Designing an antibody against a DUF1659 protein

The target is a DUF1659 domain-containing protein from Metabacillus fastidiosus, possibly just one domain of it. The site spans a helix, the loop leading into it and neighbouring strands.

Target sequence: MPVKKSLMTRSLVLLKNEGIDENGKSVLKRYTYPHINEGATNDSLFAAGNALASLYKGTTPAINTLDNSLLYQ

The binder was an antibody Fv with a heavy chain (HC) and a light chain (LC), numbered sequentially along each chain.

Starting design: VH: EVQLLESGGGLVQPGGSLRLSCAASGFTISNAIMSWVRQAPGKGLEWVSTIISVVNQPYDAESVKGRFTISRDNSKNTLYLQMNSLRAEDTAVYYCAKLIWYSVNGRTYNYLDPWGQGTLVTVSS VL: QSALTQPRSVSGSPGQSVTISCTGTRSDIGGGGSVSWYQQHPGKAPKVIIYDVSKRRSGVPDRFSGSKSGNTASLTISGLQAEDEADYYCSAREKIKQLFGGGTKVTVL

Predicted complex (target, then binder):
């Protein structure tokens, strides 16, 4: 039987670079929005990520998803 | 063909409640950023509320915060505005609109397109 | 009280040009801020005609143009026609908050 994969949960993850600390290291913050429905398109997630990024200081190096999937037969 | 159709407007007394609906067709509201904008008779446009549907995050104008609640029902492809503690100054035509928001090469584009036809809410004794 | 300032009215004869100003602040119109313009005929819903300062929405005649300088955006209607008689609203964004101008009535004489 071929192994199948089913998306169980998805979160939108916004990575922000909020500046540098006193030691010259980047201050990275991670903002997670859970419970994204499986019907969300990549374009809609990217648009949401950009809108949400406007609420936080700093640049936005990444807009990611965090996916949890079941493997089964 | 993308379309928005508001309903639920009417006459209500001060302190009352009303729920507006905005039925969407031609696109899926669960993937959209949606807004309510109102226009008092003879006056200009005023932003009321926005929801980032995919993450279910609402944002309200100060004039309605705590009284109005934007929401959506993805199974009905419908946007809602629950209006409580209504006041005379809430009298307006209420429009729903899709908020286009995206970035290309570091430039952000945002504008409202399309708009529904509007639904009139009158708050009067 | 609108967050963006527009003249209450402008007028012109057919074929002339009219310009509508929209003044805000560094946090909305200024910098790299996106500006949009909406046309509203009486009894109708608004419709976007210009977005991202100067881009025309599909189907909008090229006699409509937009620009900005500093904290002031401008909509220019060249070759004014009777159907251009409407109310015009500018809009900009301060984070998630949508701002509108008070509206400008364009009258064709």
């Amino acid at each position: 039987m071929p192994v199948k994969k089913s998306l169980m949960t998805r979160s939108l993850v916004l990575l922000k670079n909020e500046g540098i600390d006193e030691n010259g290291k980047s201050v990275l913050k991670r903002y997670t929005y859970p419970h994204i429905n499986e019907g969300a398109t990549n374009d809609s997630l990217f648009a949401a990520g950009n809108a949400l990024a406007s609420l936080y200081k700093g640049t936005t190096p990444a807009i990611n998803t965090l996916d949890n999937s079941l493997l089964y037969q | 063909e993308v379309q928005l159709l508001e309903s639920g407007g009417g006459l209500v007394q001060p302190g009352g409640s009303l729920r507006l609906s905005c039925a969407a067709s031609g696109f899926t509201i669960s993937n959209a950023i949606m807004s309510w904008v109102r226009q008092a008779p003879g006056k200009g446009l005023e932003w009321v509320s926005t929801i980032i549907s995919v993450v279910n995050q609402p944002y309200d104008a100060e004039s309605v915060k705590g009284r109005f609640t934007i929401s959506r029902d993805n199974s009905k492809n419908t946007l809602y505005l629950q209006m409580n503690s209504l006041r005379a100054e809430d009298t307006a035509v209420y429009y729903c609109a899709k908020l286009i928001w995206y970035s290309v090469n570091g430039r952000t584009y945002n504008y409202l397109d399309p708009w529904g036809q509007g639904t009139l809410v009158t708050v009067s004794s | 009280q609108s967050a963006l300032t527009q003249p209450r009215s402008v007028s012109g004869s057919p074929g002339q040009s009219v310009t509508i100003s929209c003044t805000g602040t560094r946090s909305d119109i200024g910098g790299g801020g996106s500006v949009s313009w909406y046309q509203q005929h009486p009894g109708k819903a608004p419709k976007v005609i210009i977005y991202d300062v100067s881009k025309r929405r599909s189907g909008v005649p090229d006699r409509f143009s937009g620009s900005k300088s500093g904290n002031t955006a401008s909509l220019t209607i060249s070759g004014l026609q009777a159907e251009d008689e409407a109310d015009y609203y500018c809009s900009a964004r301060e984070k998630i908050k949508q701002l509108f101008g008070g509206g400008t009535k364009v009258t064709v004489l």

All structures and binding effects described here were inferred by computation, and none was observed. Each round was built on and compared with the best design so far, the baseline, which stayed in place unless a variant beat it.

Round 1 changed HC Ile33 to Tyr, HC Ile52 to Phe, HC Trp101 to Leu and LC Ile96 to Leu. On the target, Ile33 had grazed Ala47 and Ala51, while Ile52 had rested on Ala48 and Leu52, Trp101 on Ala51, and Ile96 on Leu55. The variant was expected to be a far weaker binder. It had no reliable pose, and although the new rings may have crowded the helix, no single change could be blamed.

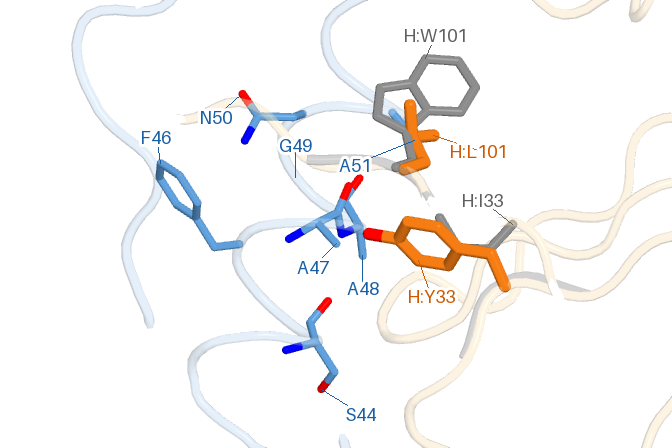
HC Trp101 to Leu and HC Ile33 to Tyr are overlaid on the earlier pose near target Ala47, Ala48 and Ala51, with old side chains gray, new ones orange and target residues blue. Each close-up shows one of several predicted models, with close polar atoms joined by dashes; some don't hold up in repeat predictions, and the text doesn't count them.

Round 2 changed only HC Ile52 to Asn, at the CDR-H2 contact with target Ala48 and Leu52. This came out far behind in the prediction, with no dependable placement. A polar amide probably made a poor partner for that hydrophobic patch.

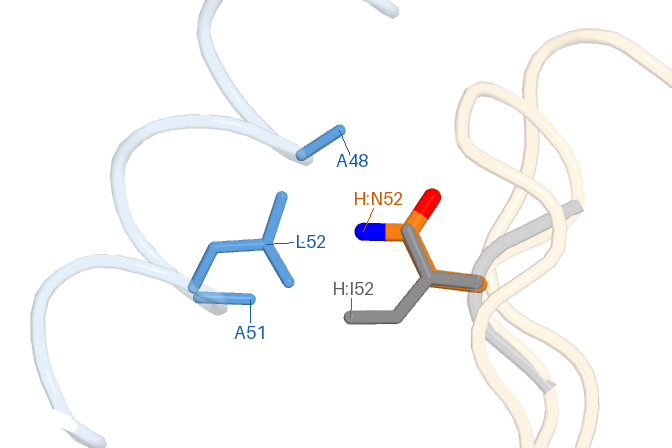
HC Ile52 to Asn is overlaid on the earlier pose beside target Ala48, Ala51 and Leu52.

Round 3 combined HC Ser30 to Phe, HC Asn31 to Ile, HC Ser103 to Tyr and LC Ile96 to Val. Asn31 had hydrogen-bonded to target Ser44 and the Thr41 backbone. Ser30 had brushed target Asn37, Ser103 had brushed Phe46 and Asn50, and Ile96 had met Leu55. The set was expected to hurt badly, and its pose was uncertain. Losing the Asn31 amide was one plausible contributor.

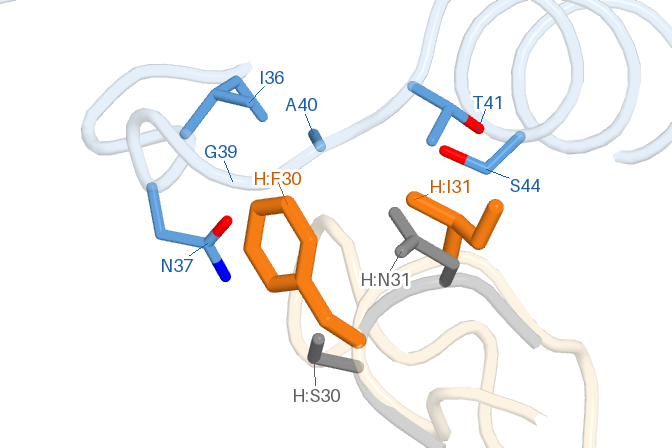
HC Asn31 to Ile and HC Ser30 to Phe are overlaid on the earlier pose near target Asn37, Thr41 and Ser44.

In round 4, HC Ser30 went to Thr, HC Val54 to Leu, HC Val55 to Trp and HC Ser103 to Thr. The serines were peripheral, but Val54 had lain against target Ala40 and Leu45, and Val55 among Leu12, Tyr33, Ile36 and Leu52. The prediction put this variant far behind, without a trustworthy pose. Enlarging both valines may have overfilled the space between helix and strands, though neither change was isolated.

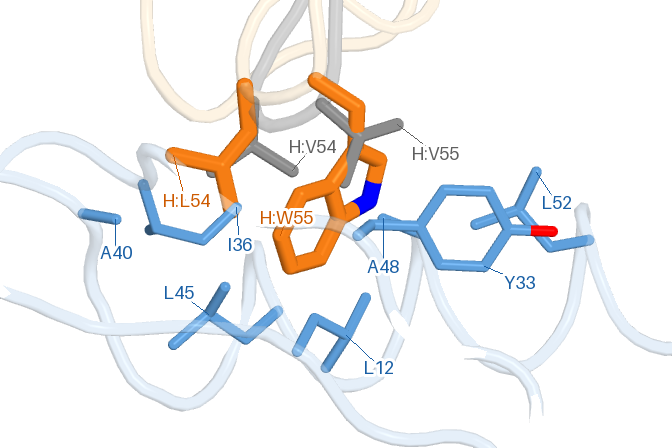
HC Val55 to Trp and HC Val54 to Leu are overlaid on the earlier pose among target Leu12, Tyr33, Ile36 and Leu45.

Round 5 changed HC Ile52 to Pro, again opposite target Ala48 and Leu52. A much weaker binder was expected, and no clear pose emerged. Proline is nonpolar but short and restricts the backbone, so the position probably needed the shape of isoleucine as well as its hydrophobicity.

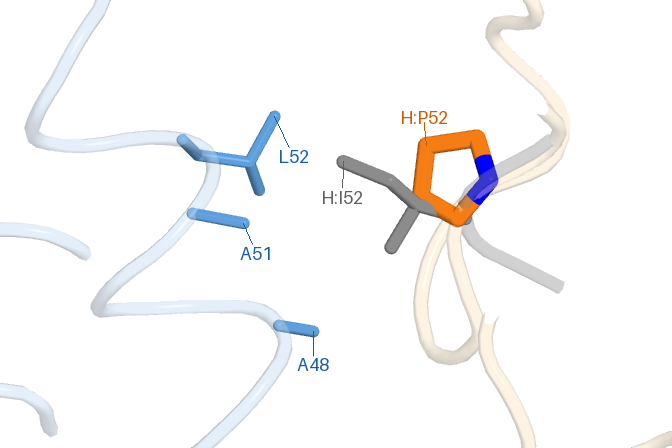
HC Ile52 to Pro is overlaid on the earlier pose facing target Ala48, Ala51 and Leu52.

Round 6 took HC Ser103 to Phe in CDR-H3, where the serine had only skimmed target Phe46 and Asn50. The two designs came out about level in the prediction, and the serine stayed. The ring settled against both residues, and LC Lys95 reached target Ser54, but extra contact at this edge apparently added little.

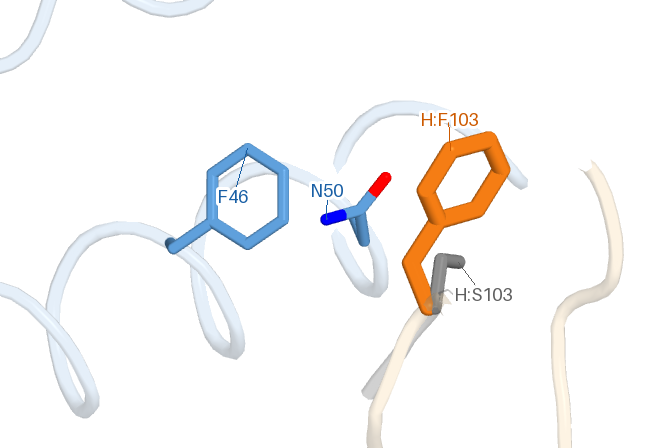
HC Ser103 to Phe is shown with target Phe46 and Asn50.

Round 7 changed HC Thr108 to Ser, at a CDR-H3 position with no consistent target contact. This was expected to help, and it became the baseline. Ser108 only grazed target Asn50, but HC Trp101 now lay against Asn50, HC Ser103 against Phe46 and LC Lys95 against Ser54. Removing a methyl group may have let the loop sit closer to the helix.

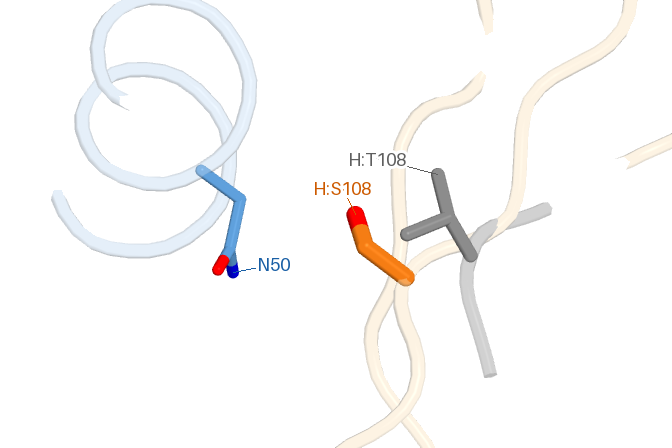
HC Thr108 to Ser is shown near target Asn50.

Round 8 made HC Asn31 to Ile alone, replacing the CDR-H1 amide bonded to target Thr41 and Ser44. It came out behind in the prediction. Isoleucine still touched Ser44 but lost those hydrogen bonds, and HC Val55 left target Leu52. New bonds from the HC Ser30, Ser53 and Val54 backbone to target Asn37 apparently did not compensate.

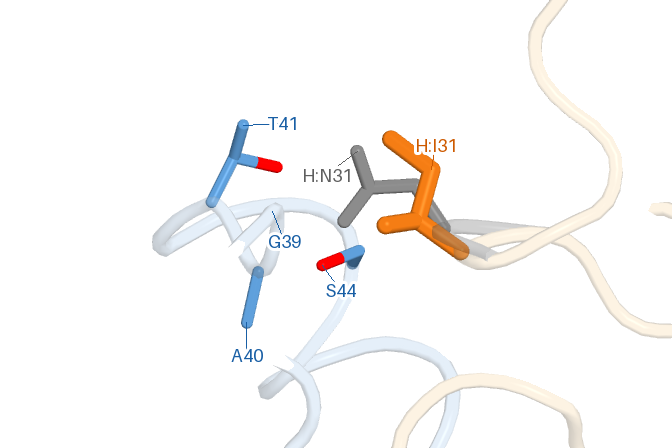
HC Asn31 to Ile is shown with target Gly39, Ala40, Thr41 and Ser44.

Round 9 changed HC Asn56 to Asp, HC Gln57 to Glu, HC Pro58 to Ile and HC Tyr102 to Lys. Only Gln57 had made steady contact, against target Tyr33. The variant was expected to be a stronger binder, and the whole set was carried forward. Asp56 hydrogen-bonded to target Asn37, as did the backbone of HC Ser53 and Val54. Glu57 lay against target Tyr33 and Leu52, while HC Val55 let go of Leu52. Ile58 and Lys102 made no lasting contact. Anchoring Asn37 was a likely benefit, but the credit belonged to the group.

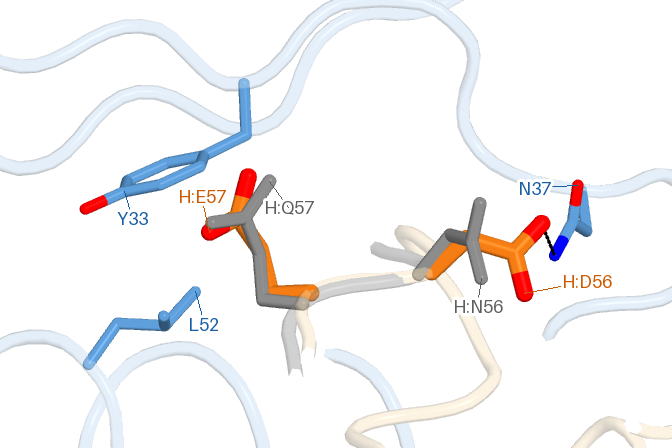
HC Gln57 to Glu and HC Asn56 to Asp are shown with target Tyr33, Asn37 and Leu52.

Round 10 changed HC Asn31 to Lys. The asparagine now hydrogen-bonded to target Ser44 and the backbone of Gly39 and Thr41, and also lay against Ala40. The change was expected to hurt severely. Lysine merely leaned on Thr41, HC Val54 lost a bond to target Asn37, and LC Lys95 lost contact with target Leu55. Both replacements suggested a need for a short amide that can donate and accept hydrogen bonds.

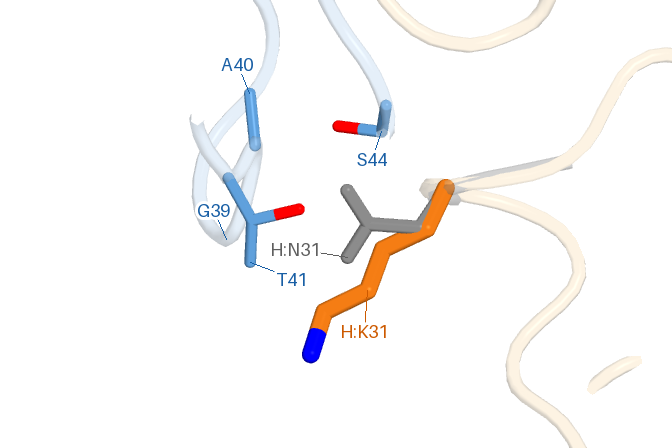
HC Asn31 to Lys is shown with target Gly39, Ala40, Thr41 and Ser44.

In round 11, HC Trp101 went to Tyr, replacing an indole that covered target Asn50, Ala51 and Ser54. A weaker binder was expected. Tyrosine kept Asn50 and Ala51 but traded Ser54 for Ala47, and LC Lys95 slipped off target Leu55. The broader indole probably fitted this stretch of helix better.

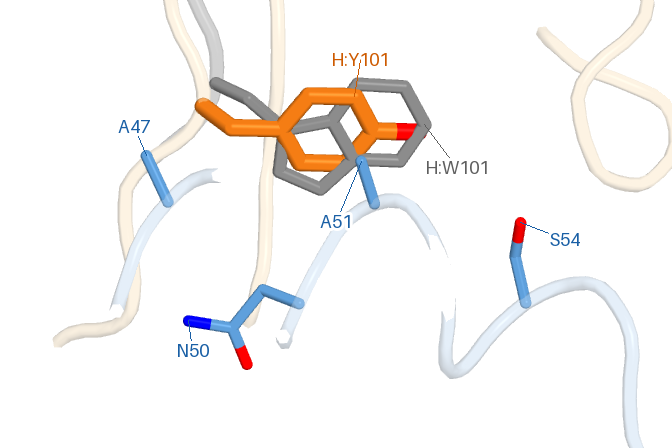
HC Trp101 to Tyr is shown with target Ala47, Asn50, Ala51 and Ser54.

Round 12 changed HC Asp56 to Glu, lengthening a side chain bonded to target Asn37. The variant came out behind in the prediction. Glutamate only brushed Asn37, and HC Val54 lost a bond to it while gaining contact with target Ser44. HC Tyr59 also left target Leu52, and LC Ile96 left Ala51. Since the charge was unchanged, length was the likely problem.

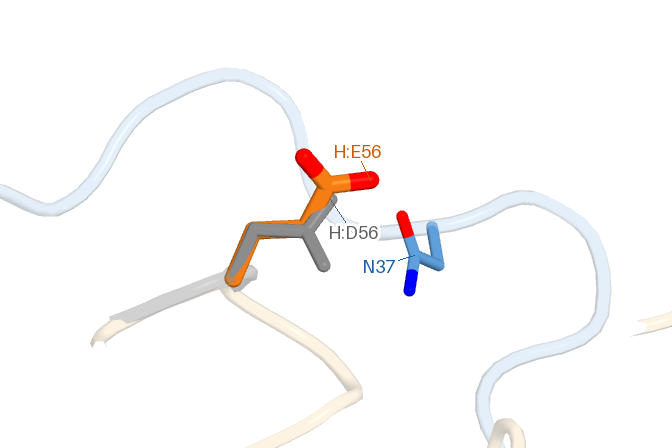
HC Asp56 to Glu is shown beside target Asn37.

Round 13 combined HC Ile33 to Val, HC Glu57 to Ile, LC Arg93 to Ser and LC Ile96 to Val. Ile33 had skimmed target Ala47, Ala48 and Ala51. Glu57 had rested on target Tyr33 and Leu52, and Ile96 on Ala51 and Leu55, while Arg93 had no stable contact. Together they were expected to hurt greatly, and the complex had no reliable pose. Shortening both isoleucines may have loosened the fit, but the causes could not be separated.

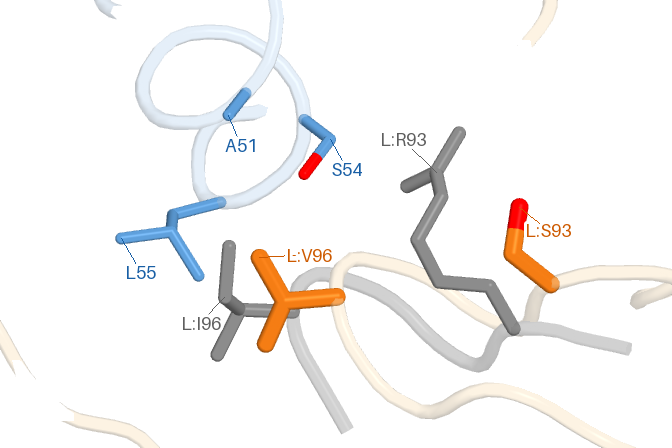
LC Ile96 to Val and LC Arg93 to Ser are overlaid on the earlier pose near target Ala51, Ser54 and Leu55.

Round 14 changed HC Ile33 to Val, HC Ile52 to Val, HC Ser53 to Ala and HC Trp101 to Leu. Ile33, Ile52 and Trp101 had faced the target helix between Ala47 and Ser54, and the Ser53 backbone had bonded to target Asn37. This came out far behind in the prediction and could not be placed with confidence. Every change removed bulk, perhaps leaving too little surface against the helix.

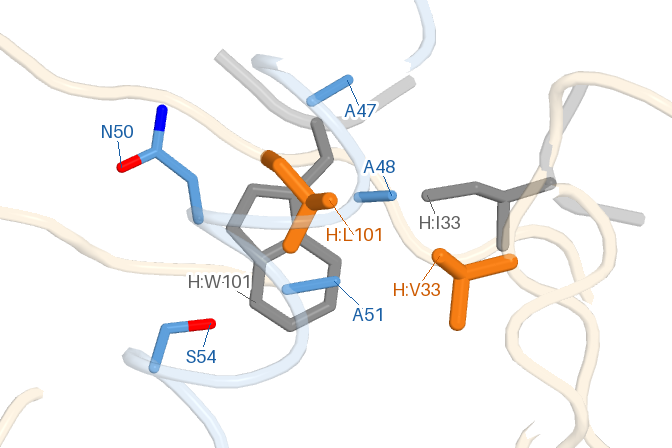
HC Trp101 to Leu and HC Ile33 to Val are overlaid on the earlier pose near target Ala47, Asn50 and Ala51.

Round 15 took HC Ser108 to Ile, where serine had lightly touched target Asn50. This was expected to hurt. Isoleucine made the same glancing touch, so the contacts offered no explanation. Threonine had also trailed serine, hinting that the loop disfavored a beta-branched residue here.

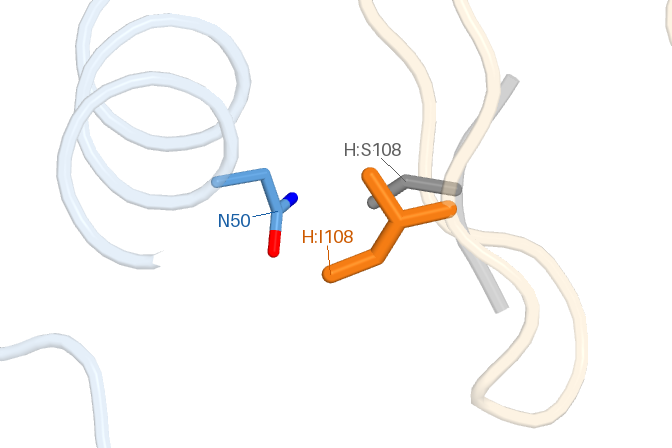
HC Ser108 to Ile is shown near target Asn50.

Round 16 changed HC Val55 to Phe, where valine sat among target Leu12, Tyr33 and Ile36. The variant was expected to be a far weaker binder. Phenylalanine kept those partners and added target Ala48 and Leu52, but HC Glu57 and Tyr59 both lost Leu52. The ring probably wedged its neighbours away, a reading consistent with the earlier tryptophan variant.

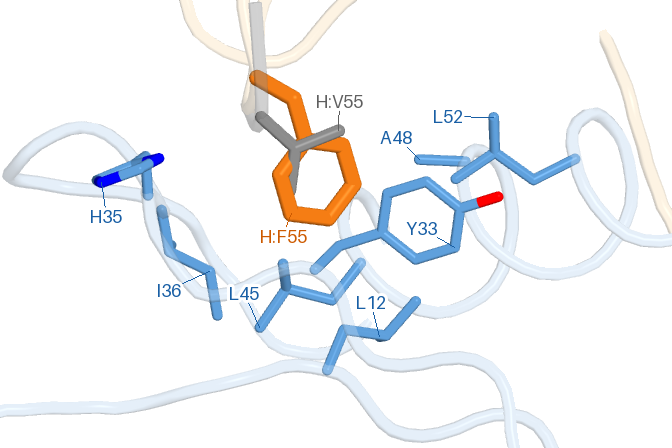
HC Val55 to Phe is shown among target Leu12, Tyr33, Ile36, Ala48 and Leu52.

Round 17 changed LC Arg93 to Tyr, at a CDR-L3 position lacking steady target contact. It came out ahead in the prediction and became the baseline. Tyrosine only grazed target Ser54, but LC Ile96 gained contact with target Leu52. The benefit may have been indirect, with the ring supporting its own loop.

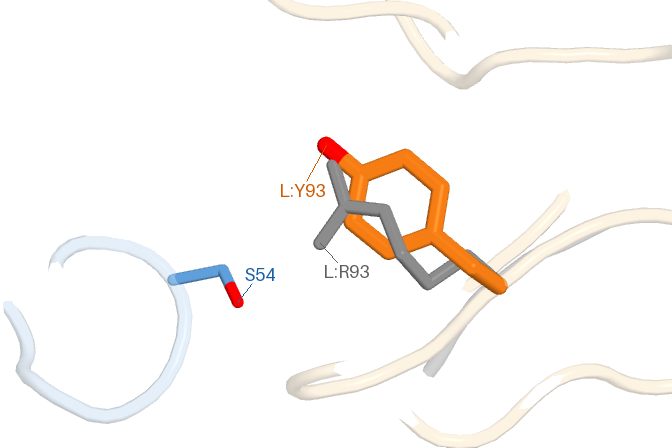
LC Arg93 to Tyr is shown near target Ser54.

That design was the best overall, expected to be a far stronger binder than the start, and its interface was modelled with confidence. It carried HC Asp56, Glu57, Ile58, Lys102 and Ser108, along with LC Tyr93.

Final design: VH: EVQLLESGGGLVQPGGSLRLSCAASGFTISNAIMSWVRQAPGKGLEWVSTIISVVDEIYDAESVKGRFTISRDNSKNTLYLQMNSLRAEDTAVYYCAKLIWKSVNGRSYNYLDPWGQGTLVTVSS VL: QSALTQPRSVSGSPGQSVTISCTGTRSDIGGGGSVSWYQQHPGKAPKVIIYDVSKRRSGVPDRFSGSKSGNTASLTISGLQAEDEADYYCSAYEKIKQLFGGGTKVTVL

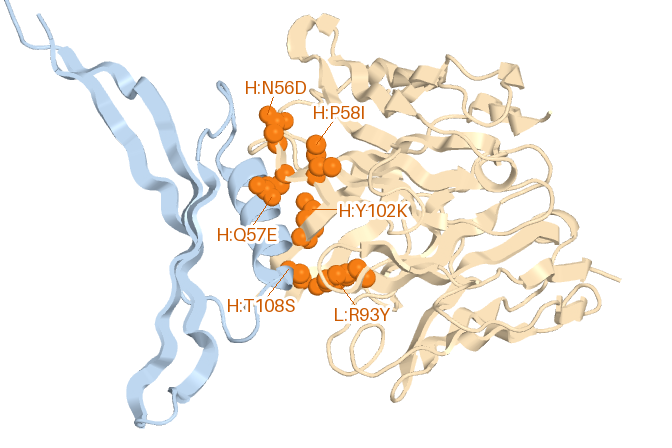
The whole final complex is shown with the target pale blue, the binder pale orange and side chains that differ from the start as orange spheres.

Against this target, the predictions favored a close hydrophobic fit to the helix and strands, with short polar groups holding the loop. HC Ile52 suited target Ala48 and Leu52, a compact HC Val55 suited Leu12, Tyr33 and Ile36, and the broad ring of HC Trp101 suited Asn50 and Ala51. HC Val54, Glu57 and Tyr59 and LC Ile96 completed the packing, though none was changed alone. On the polar side, the predictions favored the HC Asn31 amide for target Gly39, Thr41 and Ser44, and the short carboxylate of HC Asp56, alongside the CDR-H2 backbone, for target Asn37. At the margins they preferred a small serine at HC 108 and tyrosine over arginine at LC 93.

They argued against a polar residue or proline at HC 52, an aromatic ring at HC 55, a smaller ring at HC 101, a longer acid at HC 56 and giving up the amide at HC 31. Extra contact alone was a poor guide, since the modelled gains all left the core side chains intact and adjusted the positions around them.